The starting design is a 63-residue minibinder that lays its first strand and second helix against a FkbM family methyltransferase from the Terrabacteria group. Every structure here is computed, and every change in binding is a prediction rather than a measurement.

The target: MMFQLLKRLMEQREDQVNFFDIGANIGWYTLNLAKTFEKVKFFAFEPIPMTFEKLKANVELNQVNVNLHNFGFSNQEQELTFYYYPEGSGNASAANLSESDNVKTIPCYVKKLDDFIAEKSLSVDFIKCDVEGAELFVYQGGIESIQKNQPIIFTEMLRKWSAKFNYNPNEIIDLLFGLGYRCFIAKADQLVEFFRMDDNTIETNFFFLHSDNHSALIESLALKV

The starting design: MSRPDPNKLILIIDGDDLADPDFLSDAFEFFIEGVGGGRSGVRIKIEIEKLGDNDYILTLTEV

Folding the sequences together gives this model.
């Protein structure tokens, strides 16, 4: 679905298409897309320094052109402390869950999406967001840019992760619906409209398309009832 | 200038990534979609090289 949406978005545009990979991790989304869409400008954001070094190495290994940033996005500019476990897991966590004395701390930086876009005089056409439950805060810090640019948004939403930040993932849905979006899940080559998460929801990945800006995409790809 | 090879993906991964079947399944499906454009009969070569104690290179190639 991401390949189809990005392809169709480029076919409708004569100007530069910008893709933001928020929470890029080791780069597997951006790397796969950048090999196919050489005319798309990719921006990748990863706040965890060790993960960012892997991301940078993976971009170099694949010889793709990606704008790399060692920070994340939230609803305010902030320094965060992450806990790192060097004993074979290699993963960083915002909570110290280990009883090991080998726990290290790493500073991570976040900004507002609106401030970054204004500073760089950019636009955004497609957002992928996977920040392990902090997605609502990313969108709160980017309301002006989302209202102005009306990007396609691909986001992960899980109740267990959002609960750690004291919000329900339906608050993401309510925020984006208030900005003129419709929500979909991908099934095969089609988008199936989605309205609200409940205890029976098994899907974790969601597409938000703007009802006006993406009306042609919705008409062509959404399952007609 | 060197151009990216559209038929090849190289990822430095760790042992947790390698042990996660959902990560690997998603990586293979996403790569196949990118190189194959949705056509059937796509074949890929998978290579895994150990670099150190917990780092690996995963290489995917369309063949």
């Amino acid at each position: 679905m991401m390949f189809q949406l990005l392809k169709r978005l480029m076919e409708q545009r004569e100007d530069q298409v910008n893709f933001f990979d928020i929470g890029a991790n080791i780069g597997w989304y951006t790397l796969n897309l950048a090999k196919t869409f050489e005319k798309v400008k990719f921006f990748a954001f990863e706040p965890i320094p060790m993960t960012f070094e892997k991301l940078k190495a993976n971009v170099e290994l694949n010889q793709v052109n990606v704008n790399l940033h060692n920070f994340g996005f939230s609803n305010q500019e902030q320094e965060l402390t992450f806990y790192y476990y060097p004993e074979g897991s290699g993963n960083a966590s915002a909570a110290n869950l280990s009883e090991s004395d080998n726990v290290k701390t790493i500073p991570c930086y976040v900004k507002k999406l609106d401030d970054f876009i204004a500073e760089k005089s950019l636009s955004v056409d497609f957002i992928k967001c996977d920040v392990e439950g902090a997605e609502l805060f990313v969108y709160q810090g980017g309301i002006e840019s989302i209202q102005k640019n009306q990007p396609i948004i691909f986001t992960e939403m899980l109740r267990k992760w959002s609960a750690k930040f004291n919000y329900n993932p339906n608050e993401i849905i309510d925020l984006l619906f208030g900005l003129g979006y419709r929500c979909f899940i991908a099934k095969a080559d089609q988008l199936v409209e989605f309205f609200r998460m409940d205890d029976n929801t098994i899907e974790t990945n969601f597409f938000f398309l703007h009802s006006d800006n993406h009306s042609a995409l919705i008409e062509s790809l959404a399952l007609k009832v | 200038m060197s151009r990216p090879d559209p038929n090849k993906l190289i990822l430095i991964i760790d042992g947790d990534d390698l042990a996660d079947p959902d990560f690997l399944s998603d990586a293979f499906e996403f790569f196949i979609e990118g190189v194959g454009g949705g056509r059937s009969g796509v074949r890929i070569k998978i290579e895994i090289e150990k670099l150190g104690d917990n780092d690996y290179i995963l290489t995917l190639t369309e063949v």

The binder's first strand runs along the target's helices, making backbone hydrogen bonds to Lys35, Asn58 and Asn62. From the second helix, binder Phe30 settles among target Met2, Phe3, Trp28, Tyr29, Asn32 and Leu33, while binder Asp14 and Asp55 form salt bridges with target Lys54. Each trial is compared with the baseline, the best design so far.

Do D14H and F31T compromise recognition of the target? Yes, predicted recognition is compromised. On the binder's first strand, His14 gives up the salt bridge to target Lys54 and only grazes the loop from Gly88 to Gly90. On its second helix, Thr31 gains a hydrogen bond to target Trp28, which may not repay the lost charge pair and aromatic bulk.

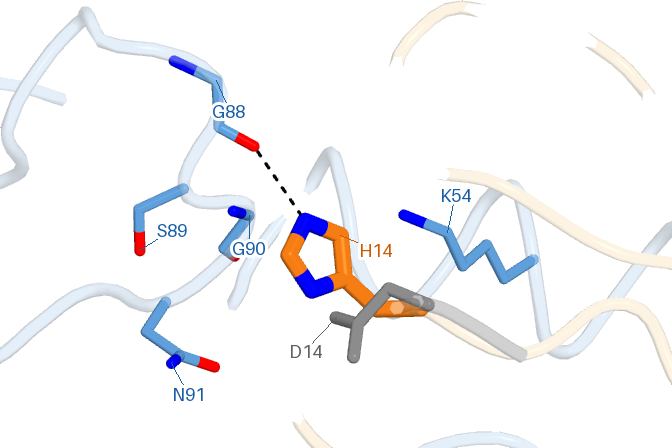
D14H beside target Lys54 and Gly88 to Asn91, with the old side chain gray, the new one orange and the target's residues blue. The close-ups each come from a single predicted structure, whose polar contacts are dashed; a bond that most other predictions lack is treated as absent in the text.

Is the combination of M1S, P4A and G34A an upgrade? No, a predicted downgrade. Binder position 1 has no lasting contact either way. In the opening loop, Ala4 loses proline's hold on target Val64, while helical Ala34 gains packing against target Phe3 and Asn32. Losing the rigid proline may outweigh that gain here.

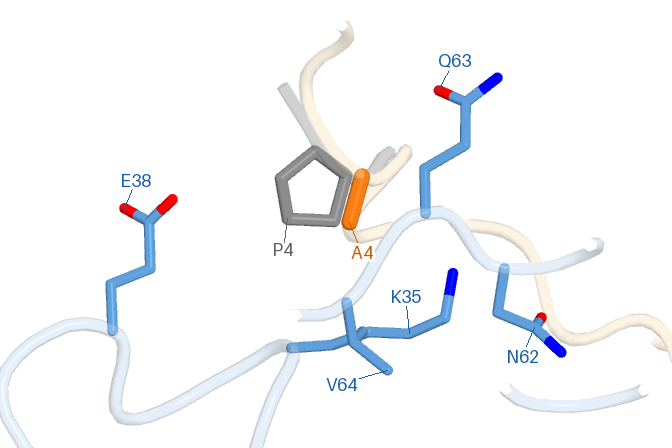
P4A near target Lys35, Asn62, Gln63 and Val64.

Would the variant with M1S and A27I bind less well than the baseline? No, it is predicted to bind better. On the binder's second helix, Ala27 hardly reaches target Trp28, but Ile27 rests against it, and binder Phe23 joins in. Since Ser1 stays off the interface, nonpolar cover for the tryptophan ring is the likely reason. Both substitutions enter the baseline.

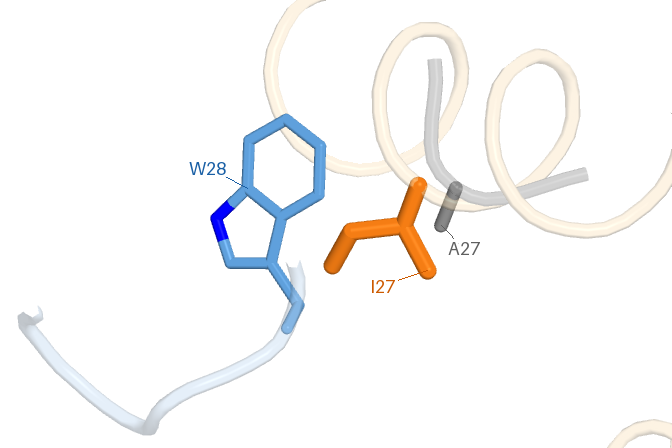
A27I next to target Trp28.

Do I10V, D26E and F30Y compromise recognition? Yes, in the prediction they do. Binder Val10 keeps the backbone bond to target Asn62 but no longer reaches Leu61. Binder Glu26 trades target Trp28 for packing and a hydrogen bond with Tyr29, and binder Tyr30 loses target Trp28, Asn32 and Leu33. Thinner nonpolar contact plausibly explains the decline.

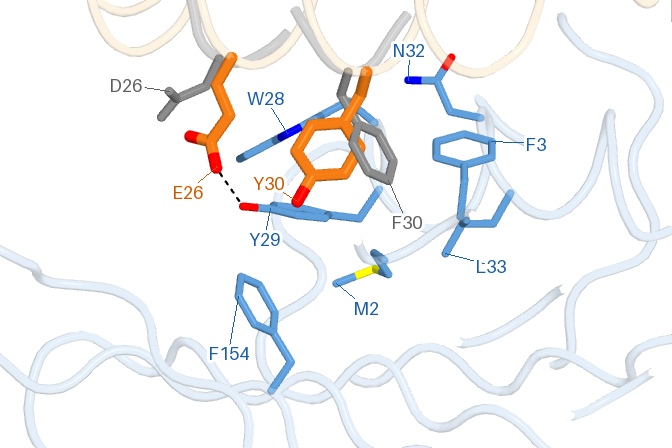
F30Y and D26E among target Met2, Phe3, Trp28, Tyr29, Asn32 and Leu33.

Are P4A, F23Y and G34A together an upgrade? Yes, a predicted upgrade, and all three join the baseline. Binder Tyr23, on the second helix, keeps its ring against target Ile26 and adds hydrogen bonds to Asn25 and Trp28. Binder Ala4 moves from target Val64 to Lys35 and Ala34 meets target Phe3 and Asn32, though binder Asp14 loses its salt bridge. Both alanines appeared in an earlier losing variant, which points toward the tyrosine, but that variant also lacked Ile27.

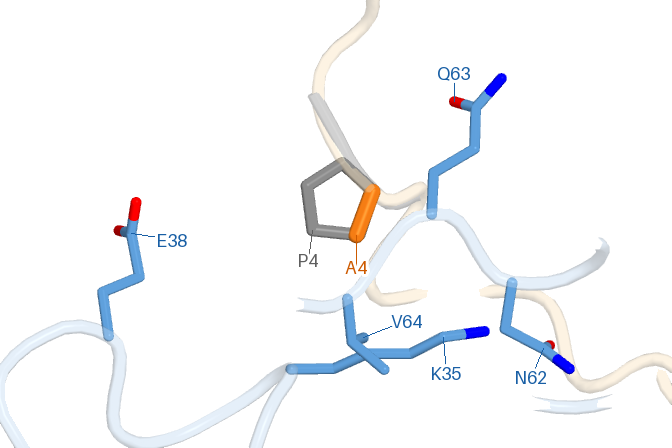
P4A with target Lys35, Glu38 and Val64.

Would the variant with A4D, L11T and I12D bind less well? Yes, far less well by prediction, and it finds no reliable pose. In the baseline, binder Ala4 touches target Lys35, Leu11 lies against target Ile26, Trp28 and Asn58, and Ile12 against target Lys54 and Leu61. Smaller, polar replacements probably strip the strand of its hydrophobic grip.

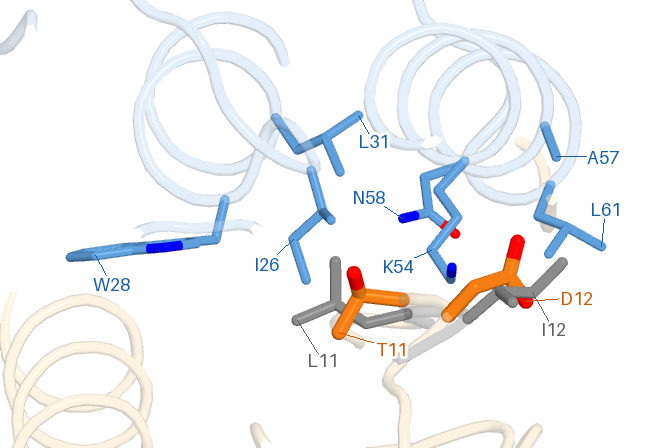
I12D and L11T, laid onto the earlier design's pose, near target Ile26, Trp28, Lys54, Asn58 and Leu61.

Do K8Y and D26I compromise recognition? Yes, modelled recognition suffers. Binder Tyr8 keeps the strand's backbone bond to target Lys35, and binder Ile26 leans on target Trp28 just as the aspartate did. The contacts leave this decline unexplained.

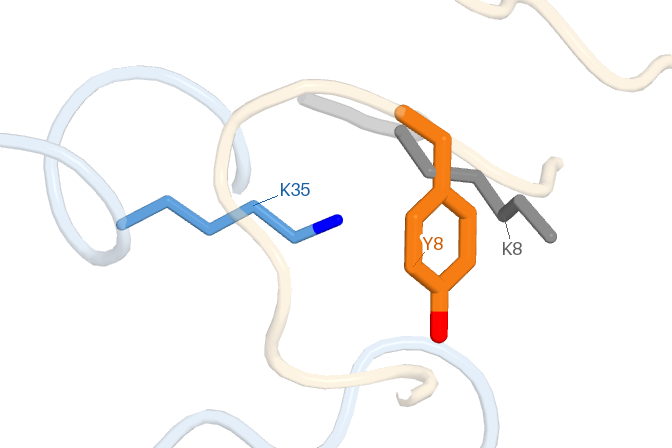
K8Y beside target Lys35.

Is the pairing of A4P and A34D an upgrade? No, it is computed to be a downgrade. Binder Pro4 regains target Val64, but neighbouring Asp5 loses its backbone bond to target Lys35. Binder Asp34 stays against target Phe3 and Asn32 and adds a hydrogen bond to Thr36. The lost backbone bond, or a charge pressed against an aromatic ring, could be the cost.

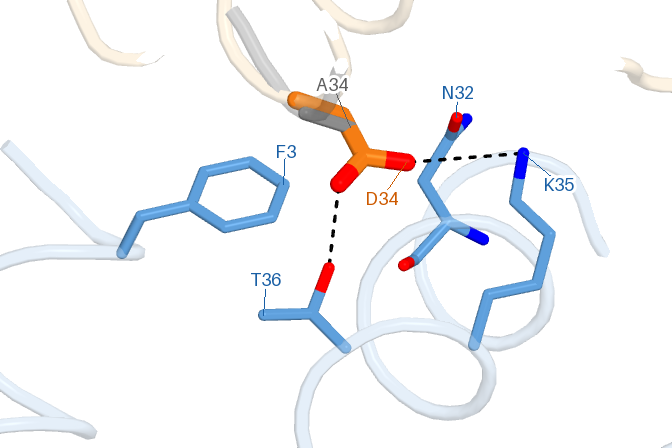
A34D among target Phe3, Asn32, Lys35 and Thr36.

Would the variant with D16G and F30Y bind less well? Yes, less well, the prediction says. Position 16, in the binder's first helix, only skims target Glu87 and Gly88 before and after. Binder Tyr30 loses target Met2, and binder Leu11 slips off target Ile26. This second setback with Tyr30 suggests that the largely nonpolar pocket dislikes a hydroxyl, though glycine could also loosen the helix.

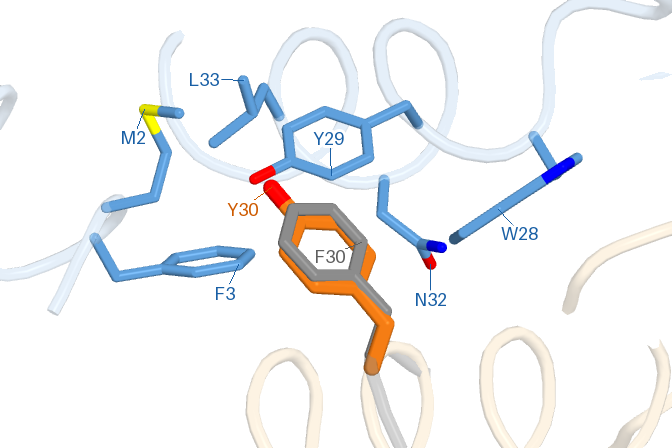
F30Y surrounded by target Met2, Phe3, Trp28, Tyr29, Asn32 and Leu33.

Do I13E and A34E compromise recognition? Yes, predicted recognition is severely compromised, with no dependable pose. In the baseline, binder Ile13 reaches from the strand to target Ile26, and Ala34 fits against target Phe3 and Asn32. Both substitutions put a charge where a nonpolar group was packed, and either could be responsible.

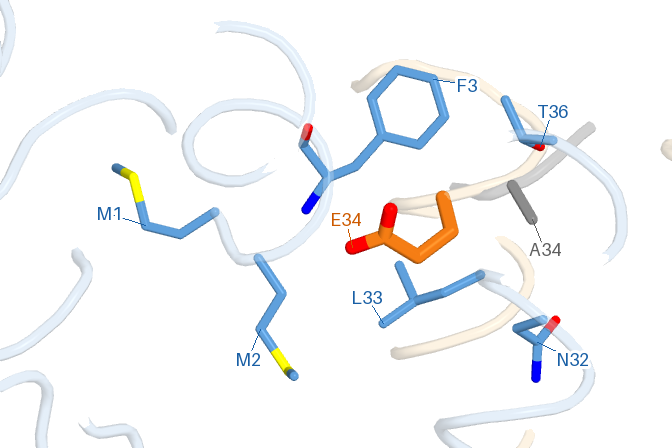
A34E near target Phe3, Asn32, Leu33 and Thr36.

Is the set A4R, F30L and E33D an upgrade? No, a modelled downgrade. Binder Arg4 gains a salt bridge to target Glu38 and contact with Val64. On the helix, however, binder Leu30 loses target Met2 and Leu33, and the shorter Asp33 scarcely reaches target Phe3. Leucine is hydrophobic, but seems too small to fill the pocket as phenylalanine does.

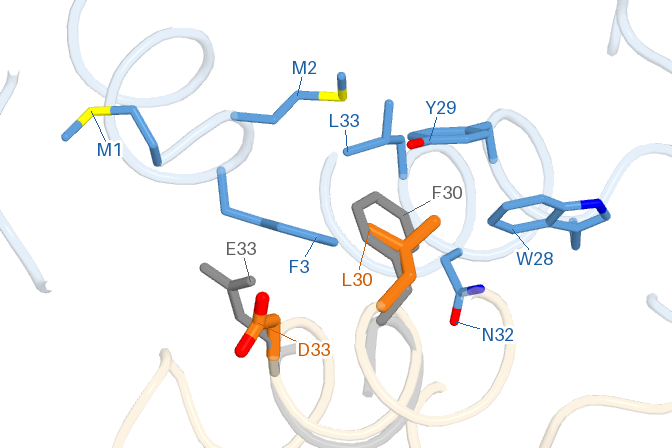
F30L and E33D facing target Met2, Phe3, Trp28, Tyr29 and Leu33.

Would the variant with K8R and D17A bind less well? No, it is expected to bind about as well, and the baseline stands. Binder Arg8 keeps both the positive charge and the backbone bond to target Lys35. Ala17, in the first helix, gives up only a glancing contact with target Gly90. Binder Ala4 and Leu11 lose some packing, at no evident cost.

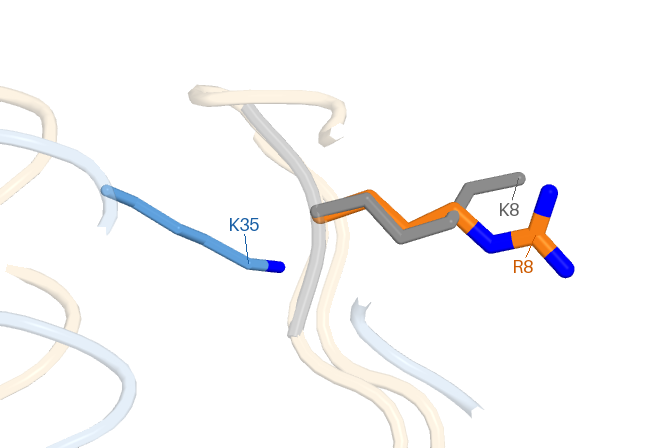
K8R beside target Lys35.

Do D16E and I27K compromise recognition? Yes, computed recognition declines. Binder Glu16 reaches target Ser89, and Asp14 recovers its salt bridge to target Lys54. Binder Lys27 still lies on target Trp28, but Tyr23 loses its hydrogen bond to target Asn25. A flexible, charged lysine may cover the tryptophan less well than isoleucine.

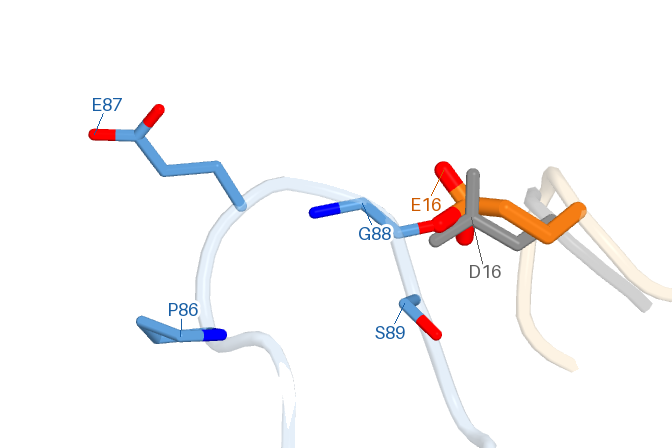
D16E along target Pro86, Glu87, Gly88 and Ser89.

Are A4H, I10S and I12Y an upgrade? No, more of a predicted sidegrade, so they are not kept. Binder His4 adds hydrogen bonds to target Glu38 and the Lys35 backbone. Binder Ser10 and Tyr12 preserve the strand's backbone bonds and its contact with target Leu61, with Tyr12 shifting from target Lys54 toward Ala57. Binder Asp55 loses its salt bridge, so gains and losses may cancel.

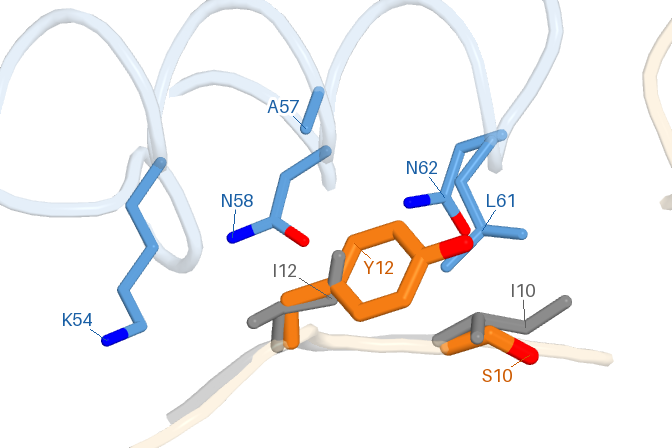
I12Y and I10S against target Lys54, Ala57, Asn58, Leu61 and Asn62.

Would the variant with R3K, L11R and D14W bind less well? Yes, predicted binding is far weaker, and the pose shifts. Binder Lys3 loses arginine's salt bridge to target Glu38, and Trp14 only brushes target Lys54. Binder Arg11 leaves the Trp28 patch for target Leu61 and Asn62, while the backbone bond to target Lys35 passes from binder Asp5 and Lys8 to Leu9. The strand seems to slide, perhaps because arginine cannot take leucine's place.

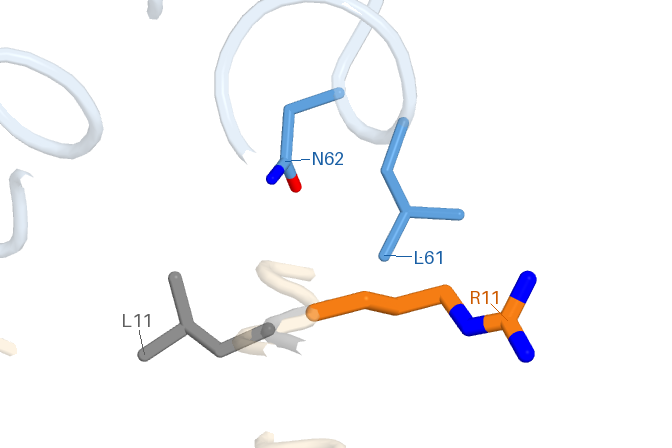
L11R near target Leu61 and Asn62, with the old binder laid onto the new pose.

Do L9Y and E33Y compromise recognition? Yes, the prediction is a large loss. Binder Tyr9 keeps leucine's contact with target Leu31, adds Trp28 and Asn32, and hydrogen bonds to the Trp28 backbone. Binder Tyr33 stays on target Phe3. Yet binder Ile12, Tyr23 and Phe30 lose target Lys54, Asn25 and Met2, respectively. The added bulk may disturb the fit, though the contacts hardly account for so large a drop.

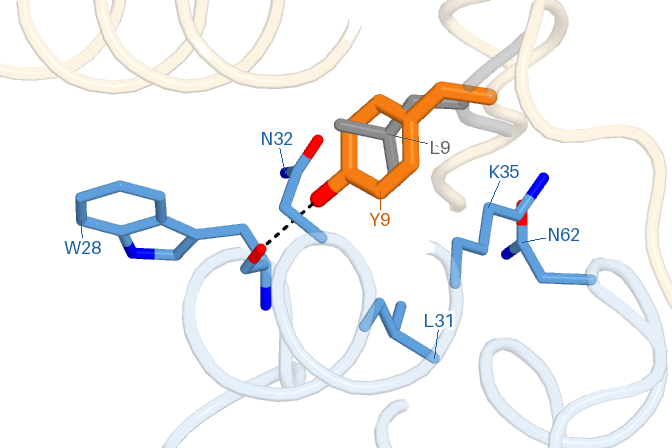
L9Y among target Trp28, Leu31, Asn32 and Lys35.

Is the combination of L11E, I13V and D26Y an upgrade? No, a steep predicted downgrade. Binder Glu11 loses target Ile26 and Trp28, lying instead against Leu31 and Asn58, and the shorter Val13 nearly lets go of target Ile26. Binder Tyr26 merely maintains contact with target Trp28. The strand's retreat from this hydrophobic patch is the likeliest cause.

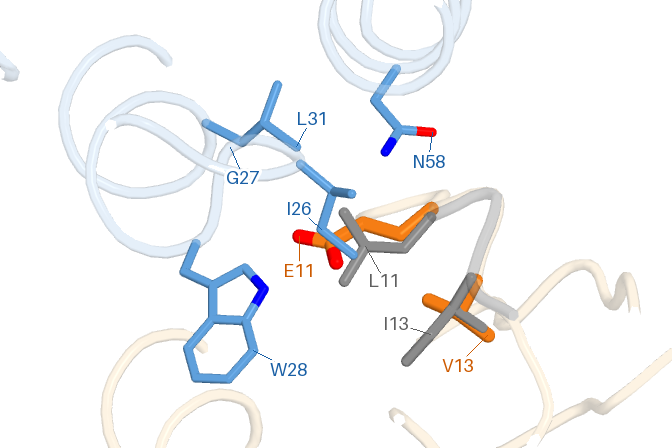
L11E and I13V near target Ile26, Trp28, Leu31 and Asn58.

Would the variant with L11V, D14L and D16Y bind less well? Yes, it is predicted to bind far less well. Binder Leu14 gains packing with target Lys54 and Ser89, and Tyr16 with target Glu87 and Gly88. Binder Val11, though, keeps only target Asn58, falling short of Ile26 and Trp28. Every variant that replaces Leu11 fares far worse, suggesting that both its length and its nonpolar character matter, although it never changes alone.

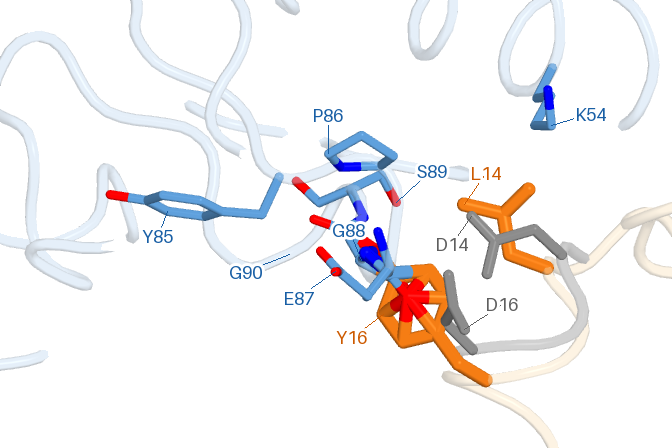
D16Y and D14L by target Lys54 and the stretch from Tyr85 to Gly90.

The best design overall carries M1S, P4A, F23Y, A27I and G34A. It is predicted to bind far better than the start, with a confidently modelled interface.

Its sequence: SSRADPNKLILIIDGDDLADPDYLSDIFEFFIEAVGGGRSGVRIKIEIEKLGDNDYILTLTEV

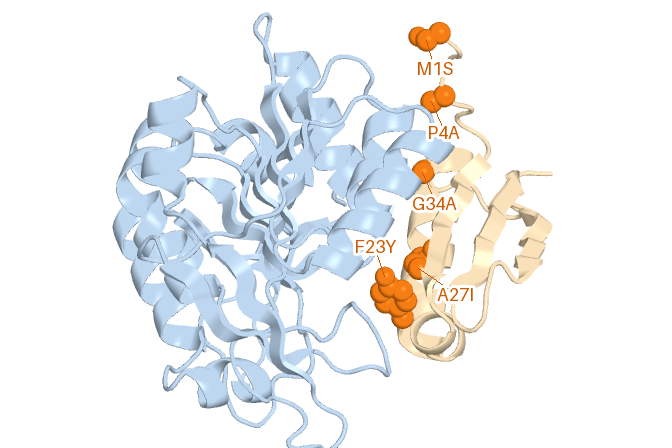
The whole final complex, with the target pale blue, the binder pale orange and the side chains that differ from the start as orange spheres.

For this target, the predictions favor close nonpolar cover around its Ile26 and Trp28, supplied by binder Leu11, Ile13 and Ile27, with binder Tyr23 adding hydrogen bonds to target Asn25 and Trp28. They favor phenylalanine at binder position 30, in the pocket running from target Met2 and Phe3 to Leu33, and a small, uncharged residue at 34. The binder's loop and first strand should keep their backbone bonds to target Lys35, Asn58 and Asn62, while side chains at binder positions 4, 10 and 12 appear to allow some variety.

Since substitutions always come in groups, the cautions are inferences too. The predictions argue against shortening or charging binder positions 11 and 13, charging 27 or 34, replacing Phe30 with tyrosine or leucine, and adding aromatic bulk at 9 and 33 together. Extra contacts at the rim, with target Glu38 or the loop around Gly88, do not appear to make up for a weakened hydrophobic centre.